Q: How does a binder grip a patch where greasy side chains lie among acidic ones and polar backbone groups need partners? The target is a DUF6915 domain-containing protein from Bacteroidota, and the binder is a nanobody, each numbered sequentially along its chain.

Target: MSAPHIHAISSAKKYGGVMDDYMEIHAKMDCSKGYFPDNRHRVLTHTMFWIQEVMLPIFGHVMTNSDGKIVSVKDICEQHILEDYRQKFIPTPQDFIQEMEFKDWMQNGRSVPESCKKLYKAKRDFSQSNID

Starting nanobody: QVQLVESGGGLVQPGRSLRLSCAASGYTLSNYATAWYRQAPGKQRELVASINAFGRLYYADSVKGRFTISRDNGKNTVYLQMNSLKPEDTAVYYCNVGANKYWGQGTQVTVSS

The predicted pose of the binder on its target:
């Protein structure tokens, strides 16, 4: 896994400018990292869905680097993902979902995840303990 | 529910200035890229300037040095200051938010003697 600054250095080598030109983009591509203990956080940020629905709306289609060159934001984001997969591919959401076991709670709440059963009970107990 | 309202267009002489405004409701402009596009009759819509969520700016070569994009977060409004206007700047100017997700109705800018 590359830290955002390593991707930003790579962008500067590929597109010109300096790494600071690209840091915000790469930090946002990796913003999911704190939510998982490993690189499966990339299910959230490392497909074209994240690029199209989150990155482009925030950053626009193009940016101007400090050399005055115009760079495609989509290209920067795709290269980030390629670098994280040894330049071999960009995964699809389907690639991730096919590895995930489907559970009834995922179907409009037909059941309750085990973690939420405990949270629901703890929430009731917490309300009672505020009297303590 | 999202609305973008452009204003500030008009007829001006070459060399003069105009300031366009794009006021937004239904969302917060500082969370998204906002861009000004323009379209002259018979021509394709072109990107003129943009400001992204982090405040970084882009200008097309044809307007660089003459136009300035800015954002007022308190008024939820993006501006385009257009100085040293030329006849070739004549177009309908459109506000765009979120990389083509939302568009205003446009405001006409006409530069002629």
């Amino acid at each position: 896994m590359s830290a955002p600054h390593i991707h930003a250095i790579s962008s500067a080598k590929k597109y010109g400018g300096v790494m600071d030109d690209y840091m915000e983009i790469h930090a946002k591509m990796d913003c999911s990292k704190g939510y998982f203990p490993d690189n499966r956080h990339r299910v959230l940020t490392h497909t074209m869905f994240w690029i199209q629905e989150v990155m482009l709306p925030i950053f626009g289609h193009v940016m101007t680097n400090s050399d005055g060159k115009i760079v495609s934001v989509k290209d920067i984001c795709e290269q980030h993902i390629l670098e994280d997969y040894r330049q071999k591919f960009i995964p699809t959401p389907q690639d991730f979902i096919q590895e995930m076991e489907f559970k009834d709670w995922m179907q409009n709440g037909r059941s309750v995840p085990e973690s939420c059963k405990k949270l629901y009970k703890a929430k009731r107990d917490f309300s009672q303990s505020n009297i303590d | 529910q999202v609305q973008l309202v452009e204003s500030g267009g008009g007829l001006v002489q070459p060399g003069r200035s105009l300031r366009l405004s794009c006021a937004a409701s239904g969302y917060t402009l500082s969370n998204y890229a906002t861009a000004w596009y323009r379209q002259a009759p018979g021509k394709q819509r072109e990107l003129v300037a943009s400001i992204n969520a982090f405040g970084r700016l882009y200008y097309a070569d044809s307007v660089k040095g003459r136009f300035t994009i800015s954002r007022d977060n308190g008024k939820n409004t993006v501006y385009l200051q257009m100085n040293s206007l030329k006849p070739e700047d004549t177009a309908v100017y459109y506000c765009n938010v979120g990389a083509n997700k939302y568009w205003g109705q446009g405001t006409q800018v006409t530069v002629s003697s």

A: The nanobody has to combine packing with polar contacts. At the start, its CDR1 meets the helix end at target Pro57 and Ile58, CDR2 reaches from Asp21 and Glu24 across Phe59 to Val62 and Ile70, and CDR3 touches Glu53, Leu56 and His61. All structures and binding changes here are computed predictions, not observations. Each mutant is compared with the baseline, the best design so far.

Q: Is Y32F+A99E predicted to improve binding?

A: No, predicted binding is worse, and the baseline stays. In the baseline, CDR1 Tyr32 rests on target Pro57, and CDR3 Ala99 on Leu56 and His61. The mutant has no reliable pose. A charge beside leucine could be costly, but the two substitutions aren't separated here.

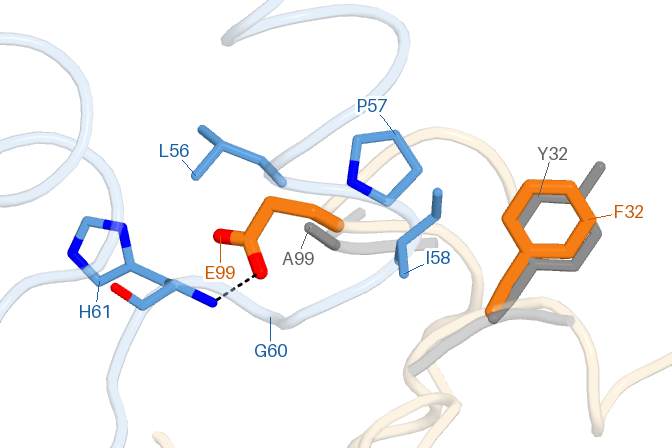
Y32F+A99E near target Leu56, Pro57 and His61, with old side chains gray, new ones orange and target residues blue. Here and below, any dashes link polar atoms that lie close in one sampled model; a bond that most other predictions lack is treated as absent in the text.

Q: Does Y58T sacrifice predicted binding strength?

A: No, predicted strength improves, and Thr58 joins the baseline. Like the tyrosine, this CDR2 threonine packs against target Val62 and Ile70, but it also hydrogen-bonds to the backbone and side chain of Thr64. That seems to outweigh the hydrogen bonds lost from binder Ala33 to target Ile58 and from binder Arg56 to target Asp20.

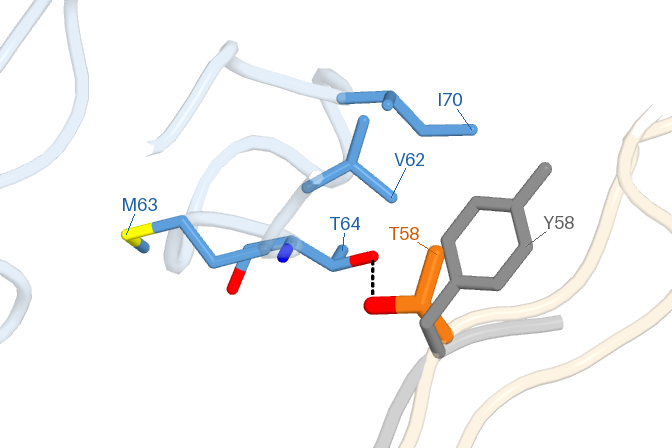
Y58T beside target Val62, Thr64 and Ile70.

Q: Explain what Y59L does to modelled binding.

A: It leaves it about the same and isn't kept. Tyr59 in CDR2 only grazes target Thr64 and Ile70, and leucine grazes just Ile70, so little seems to be at stake.

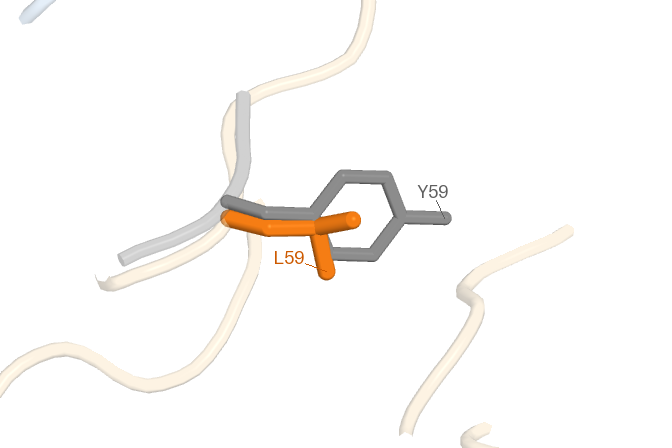
Y59L, with no target residue close enough to draw.

Q: How's predicted binding affected by N52A?

A: Very negatively, so Asn52 stays. This CDR2 residue lies against target Phe59, and with alanine the complex can't be modelled with confidence. The shorter side chain may give up both a close fit and polar groups that support the loop.

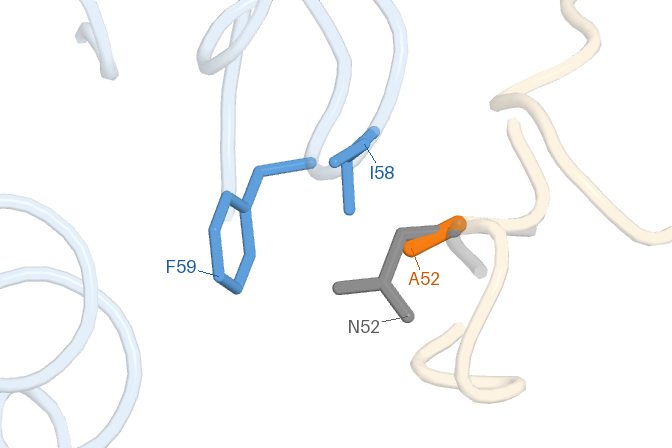
N52A beside target Ile58 and Phe59.

Q: Is A33N expected to improve binding?

A: Yes, and it enters the baseline. Ala33 in CDR1 has a backbone hydrogen bond to target Pro57. Asn33 keeps it, restores the backbone bond to Ile58, and packs against Phe59 and Gly60. Binder Arg56 also picks up a salt bridge to target Asp21. The longer side chain probably fills spare room and seats the loop on the helix end.

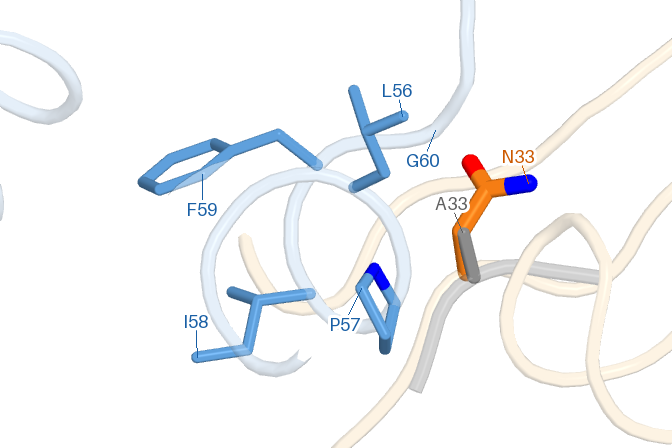
A33N beside target Pro57, Ile58, Phe59 and Gly60.

Q: Does G98L sacrifice binding strength in the model?

A: Yes, predicted strength drops, and Gly98 remains. This CDR3 glycine hardly reaches target Pro57, whereas leucine packs against it. Binder Tyr32 gains contact with target Ile58, and binder Ala99 with Pro57, while binder Phe54 loses Ile58. The added packing doesn't explain the decline; perhaps the loop needs glycine's small size or backbone freedom.

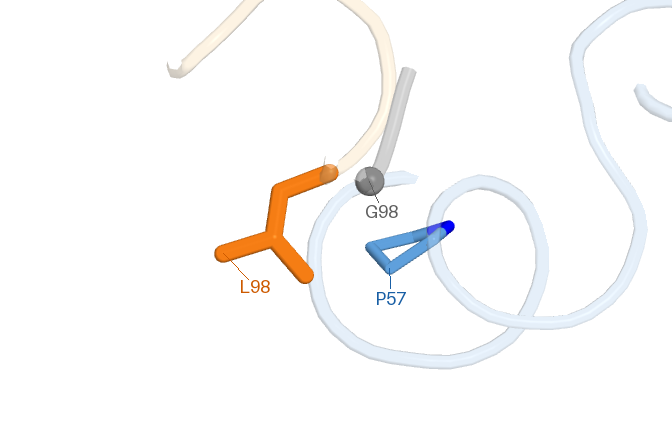
G98L beside target Pro57.

Q: Explain what K101G does to predicted binding.

A: It impairs it, so the baseline keeps Lys101. This CDR3 lysine forms a salt bridge with target Glu53, while glycine makes no consistent contact. Binder Asn100 gains a hydrogen bond to target Gln52, which apparently can't replace the charge pair.

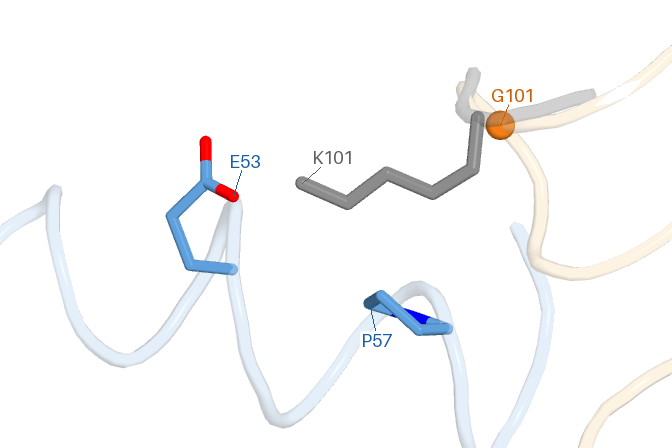
K101G beside target Glu53 and Pro57.

Q: How's computed binding affected by T58N?

A: Negatively, and Thr58 stays. Asparagine still hydrogen-bonds to target Thr64 but loses the bond to its backbone and the packing on Ile70. Binder Arg56 loses its salt bridge to target Asp21, though binder Asn100 gains packing on His61. Polarity alone seems insufficient: threonine offers a hydroxyl and a methyl on one short branch.

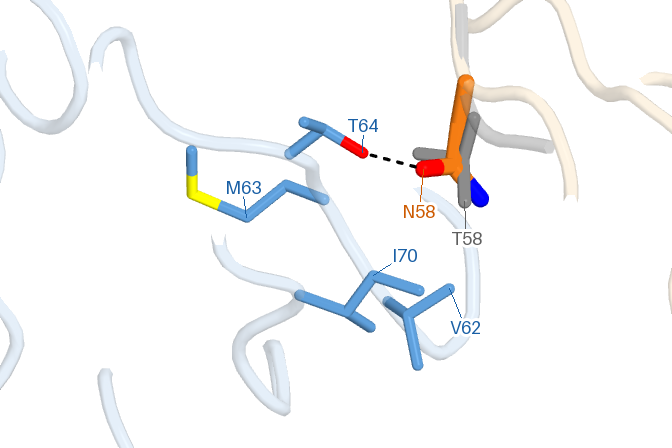
T58N beside target Val62, Thr64 and Ile70.

Q: Does T58Y+G98P improve predicted binding?

A: No, it makes it far worse, and both are dropped. No dependable pose emerges. Restoring tyrosine presumably forfeits the bonds from binder Thr58 to target Thr64, while proline stiffens CDR3 where glycine skims target Pro57. How much each contributes is unresolved.

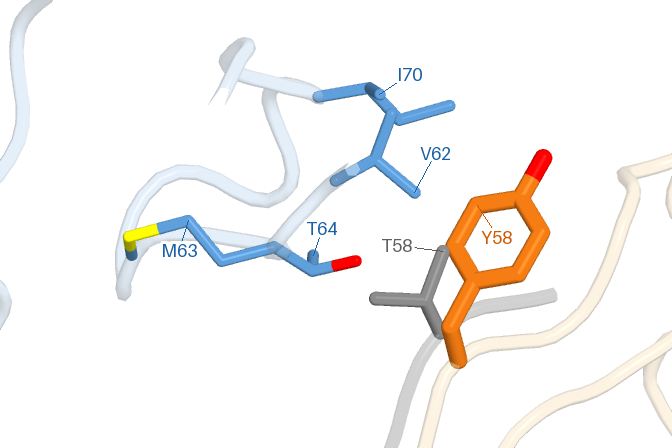
T58Y beside target Val62, Met63, Thr64 and Ile70.

Q: Is A99G+K101D expected to sacrifice binding strength?

A: Yes, the predicted loss is large, and the baseline stands. The mutant's placement is uncertain, so the explanation rests on the old contacts. Glycine removes the methyl that meets target Leu56 and His61, and aspartate puts a negative charge where lysine pairs with target Glu53. Either or both could hurt.

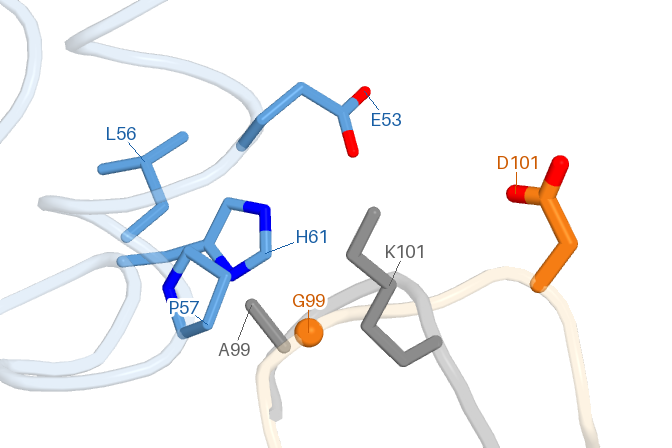
A99G+K101D near target Glu53, Leu56, Pro57 and His61.

Q: Explain what N33L+N52Y does to binding in the model.

A: It severely impairs predicted binding, and neither substitution is kept. Both binder asparagines lie against target Phe59, and Asn33 also holds Pro57 and Ile58 through its backbone. Bulkier, greasier replacements may crowd this spot, but there is no trustworthy pose to show it.

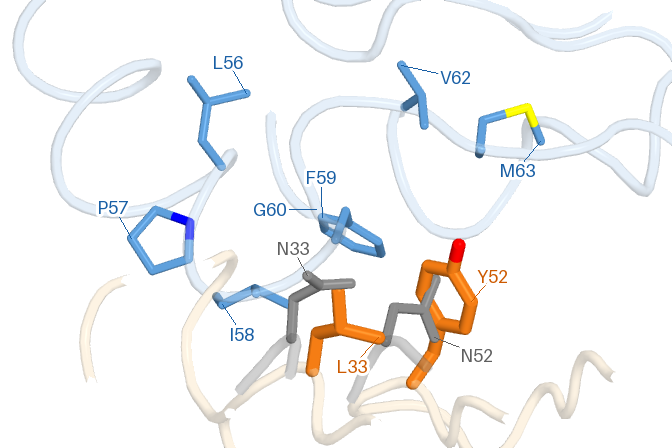
N33L+N52Y near target Pro57, Ile58, Phe59 and Gly60.

Q: How's predicted binding affected by F54P?

A: Positively, and Pro54 joins the baseline. Phe54 in CDR2 packs against target Glu24, Ile58 and Phe59, while proline touches only Glu24 and Phe59. The contacts therefore don't account for the gain. Proline may hold the turn in a shape that suits the target.

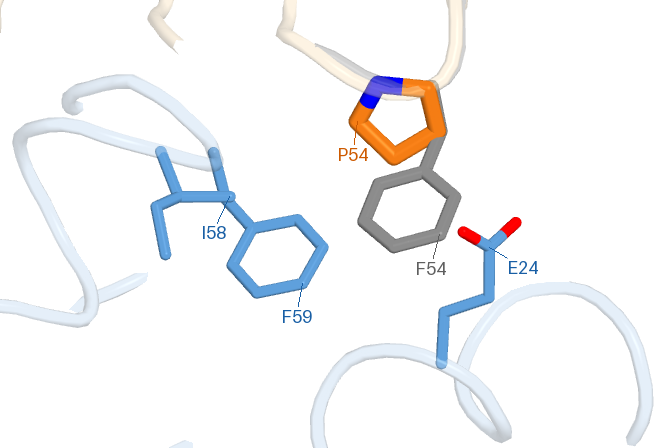
F54P beside target Glu24, Ile58 and Phe59.

Q: Does R56W+N100D improve modelled binding?

A: Yes, and both are carried forward. Arg56 in CDR2 has a salt bridge to target Asp21, a hydrogen bond to the Thr64 backbone and packing on Met63. Tryptophan gives up the polar contacts and spreads across Glu24, Ile25, Phe59 and Met63. In CDR3, Asp100 keeps asparagine's hydrogen bond to target His61 but not its packing. Binder Asn52 also gains a hydrogen bond to the target Phe59 backbone. Covering a largely hydrophobic patch is a plausible benefit, though neither substitution can be credited alone.

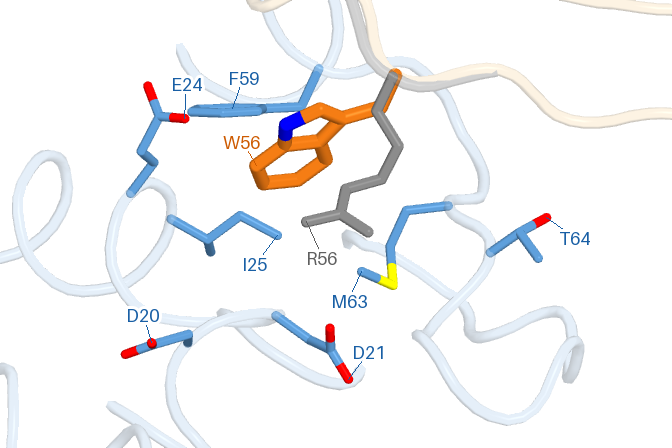
R56W near target Asp21, Glu24, Ile25, Phe59 and Met63.

Q: Does L57S sacrifice predicted binding strength?

A: No, predicted strength is roughly preserved, and the baseline keeps Leu57. Leucine and serine both merely brush target Thr64, so this CDR2 side chain seems to matter little to the interface.

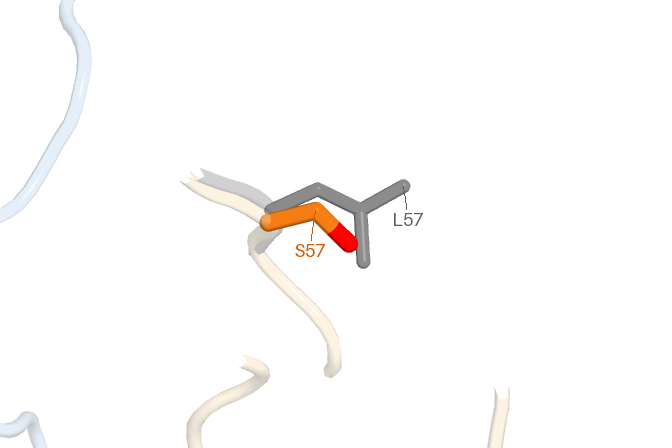
L57S, with no target residue near enough to draw.

Q: Explain what Y32F alone does to computed binding.

A: It leaves it essentially unchanged, and Tyr32 stays. Either ring rests on target Pro57, so the hydroxyl looks dispensable. That casts suspicion on A99E in the earlier Y32F+A99E mutant, although the baseline has since changed.

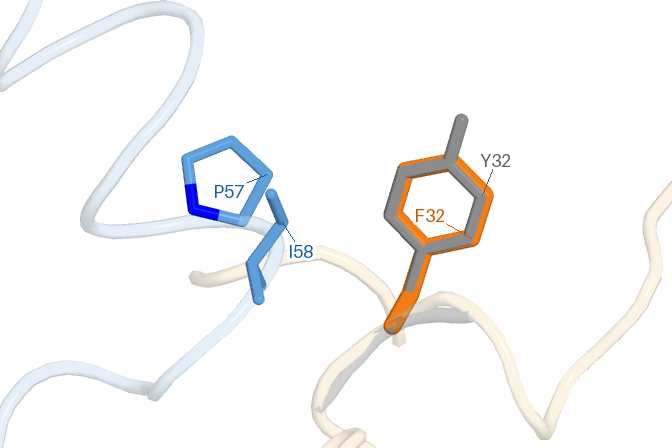
Y32F beside target Pro57 and Ile58.

Q: How's predicted binding affected by N52Y alone?

A: Very negatively, and it is discarded. Binder Asn52 now both packs on target Phe59 and hydrogen-bonds to its backbone, whereas the tyrosine mutant yields no credible pose. Since the smaller alanine also fares badly, the position probably needs asparagine's combination of size and polarity.

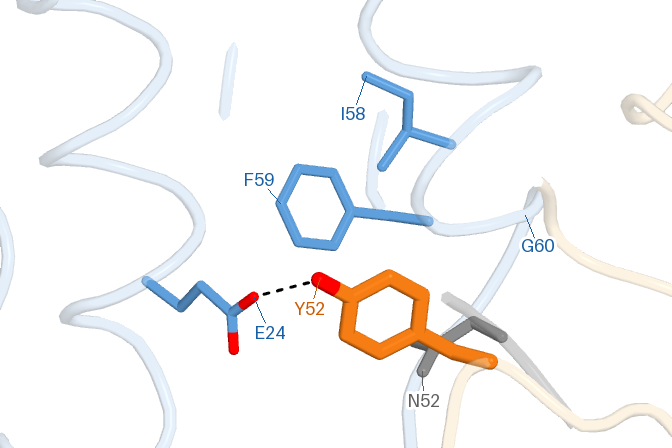
N52Y near target Glu24, Ile58, Phe59 and Gly60.

Q: Is G98M predicted to improve binding?

A: No, predicted binding is worse, so Gly98 remains. Methionine, like leucine, turns a glancing contact with target Pro57 into packing, yet does less well than glycine. This again suggests that bulk disturbs CDR3, though the contacts don't show how.

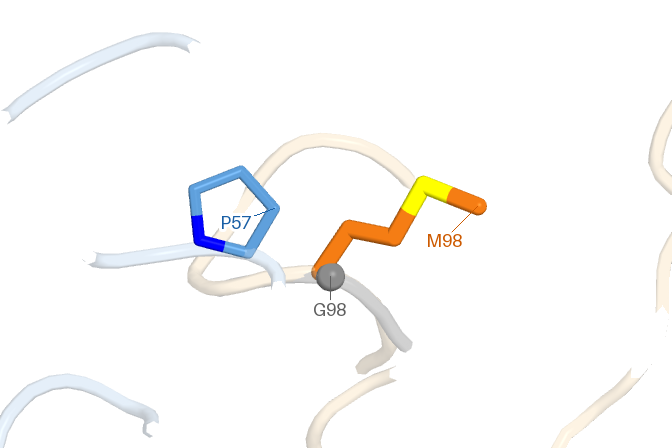
G98M beside target Pro57.

Q: Does N31A+T58L sacrifice modelled binding strength?

A: Yes, it does, and the baseline keeps neither. Position 31 in CDR1 only skirts target Ile58, whether it is asparagine or alanine. Binder Leu58 packs on target Val62, Met63 and Ile70 but loses threonine's hydrogen bonds to Thr64. That loss is the likelier cause, although this mutant doesn't isolate it.

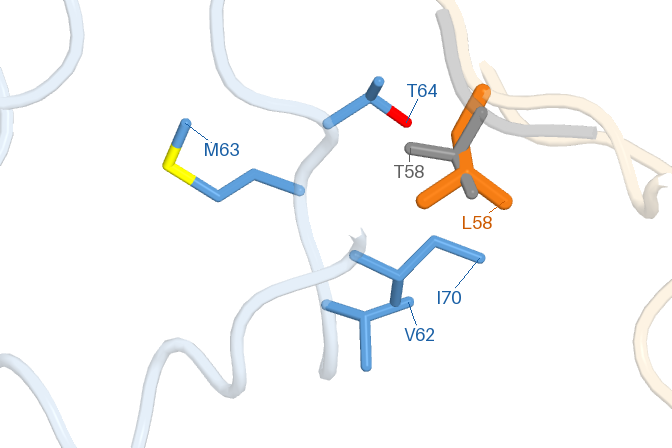
T58L beside target Val62, Met63, Thr64 and Ile70.

Q: Which design comes out best overall?

A: The one carrying A33N+F54P+R56W+Y58T+N100D. It is predicted to bind far better than the starting nanobody, and its interface is modelled with confidence.

Final nanobody: QVQLVESGGGLVQPGRSLRLSCAASGYTLSNYNTAWYRQAPGKQRELVASINAPGWLTYADSVKGRFTISRDNGKNTVYLQMNSLKPEDTAVYYCNVGADKYWGQGTQVTVSS

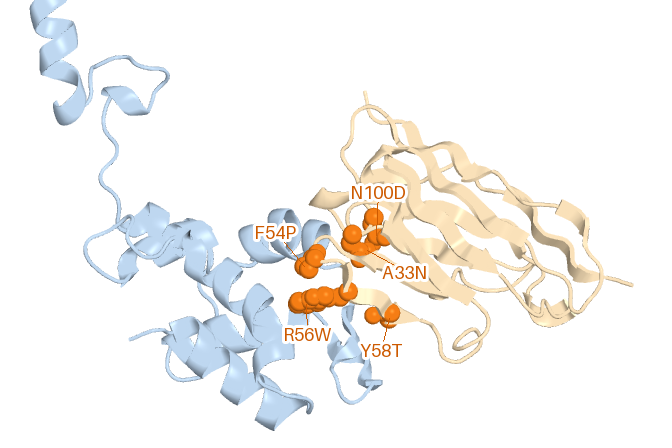
The final complex, with the target pale blue, the binder pale orange and the side chains that differ from the start as orange spheres.

Q: What does this target want from a binder?

A: The predictions favor a close fit around target Pro57 to Gly60. Binder Asn33 and Ala53 supply backbone hydrogen bonds, Asn52 both packs on Phe59 and bonds to its backbone, and an aromatic ring at 32 covers Pro57.

Elsewhere in CDR2, they favor proline at 54 and threonine at 58, which can bond to target Thr64 while touching Ile70. Tryptophan at 56, over target Ile25, Phe59 and Met63, is favored together with aspartate at 100, facing His61. The rest of the CDR3 contact is best served by glycine at 98, a small nonpolar alanine at 99 and a positive lysine at 101 opposite target Glu53. Binder positions 57 and 59 tolerate the substitutions tried.

The predictions argue against shrinking or enlarging Asn52, adding bulk at 98, removing the charge at 101, or replacing Thr58 with a side chain that does only part of its job. At this site, more contact alone doesn't ensure better predicted binding.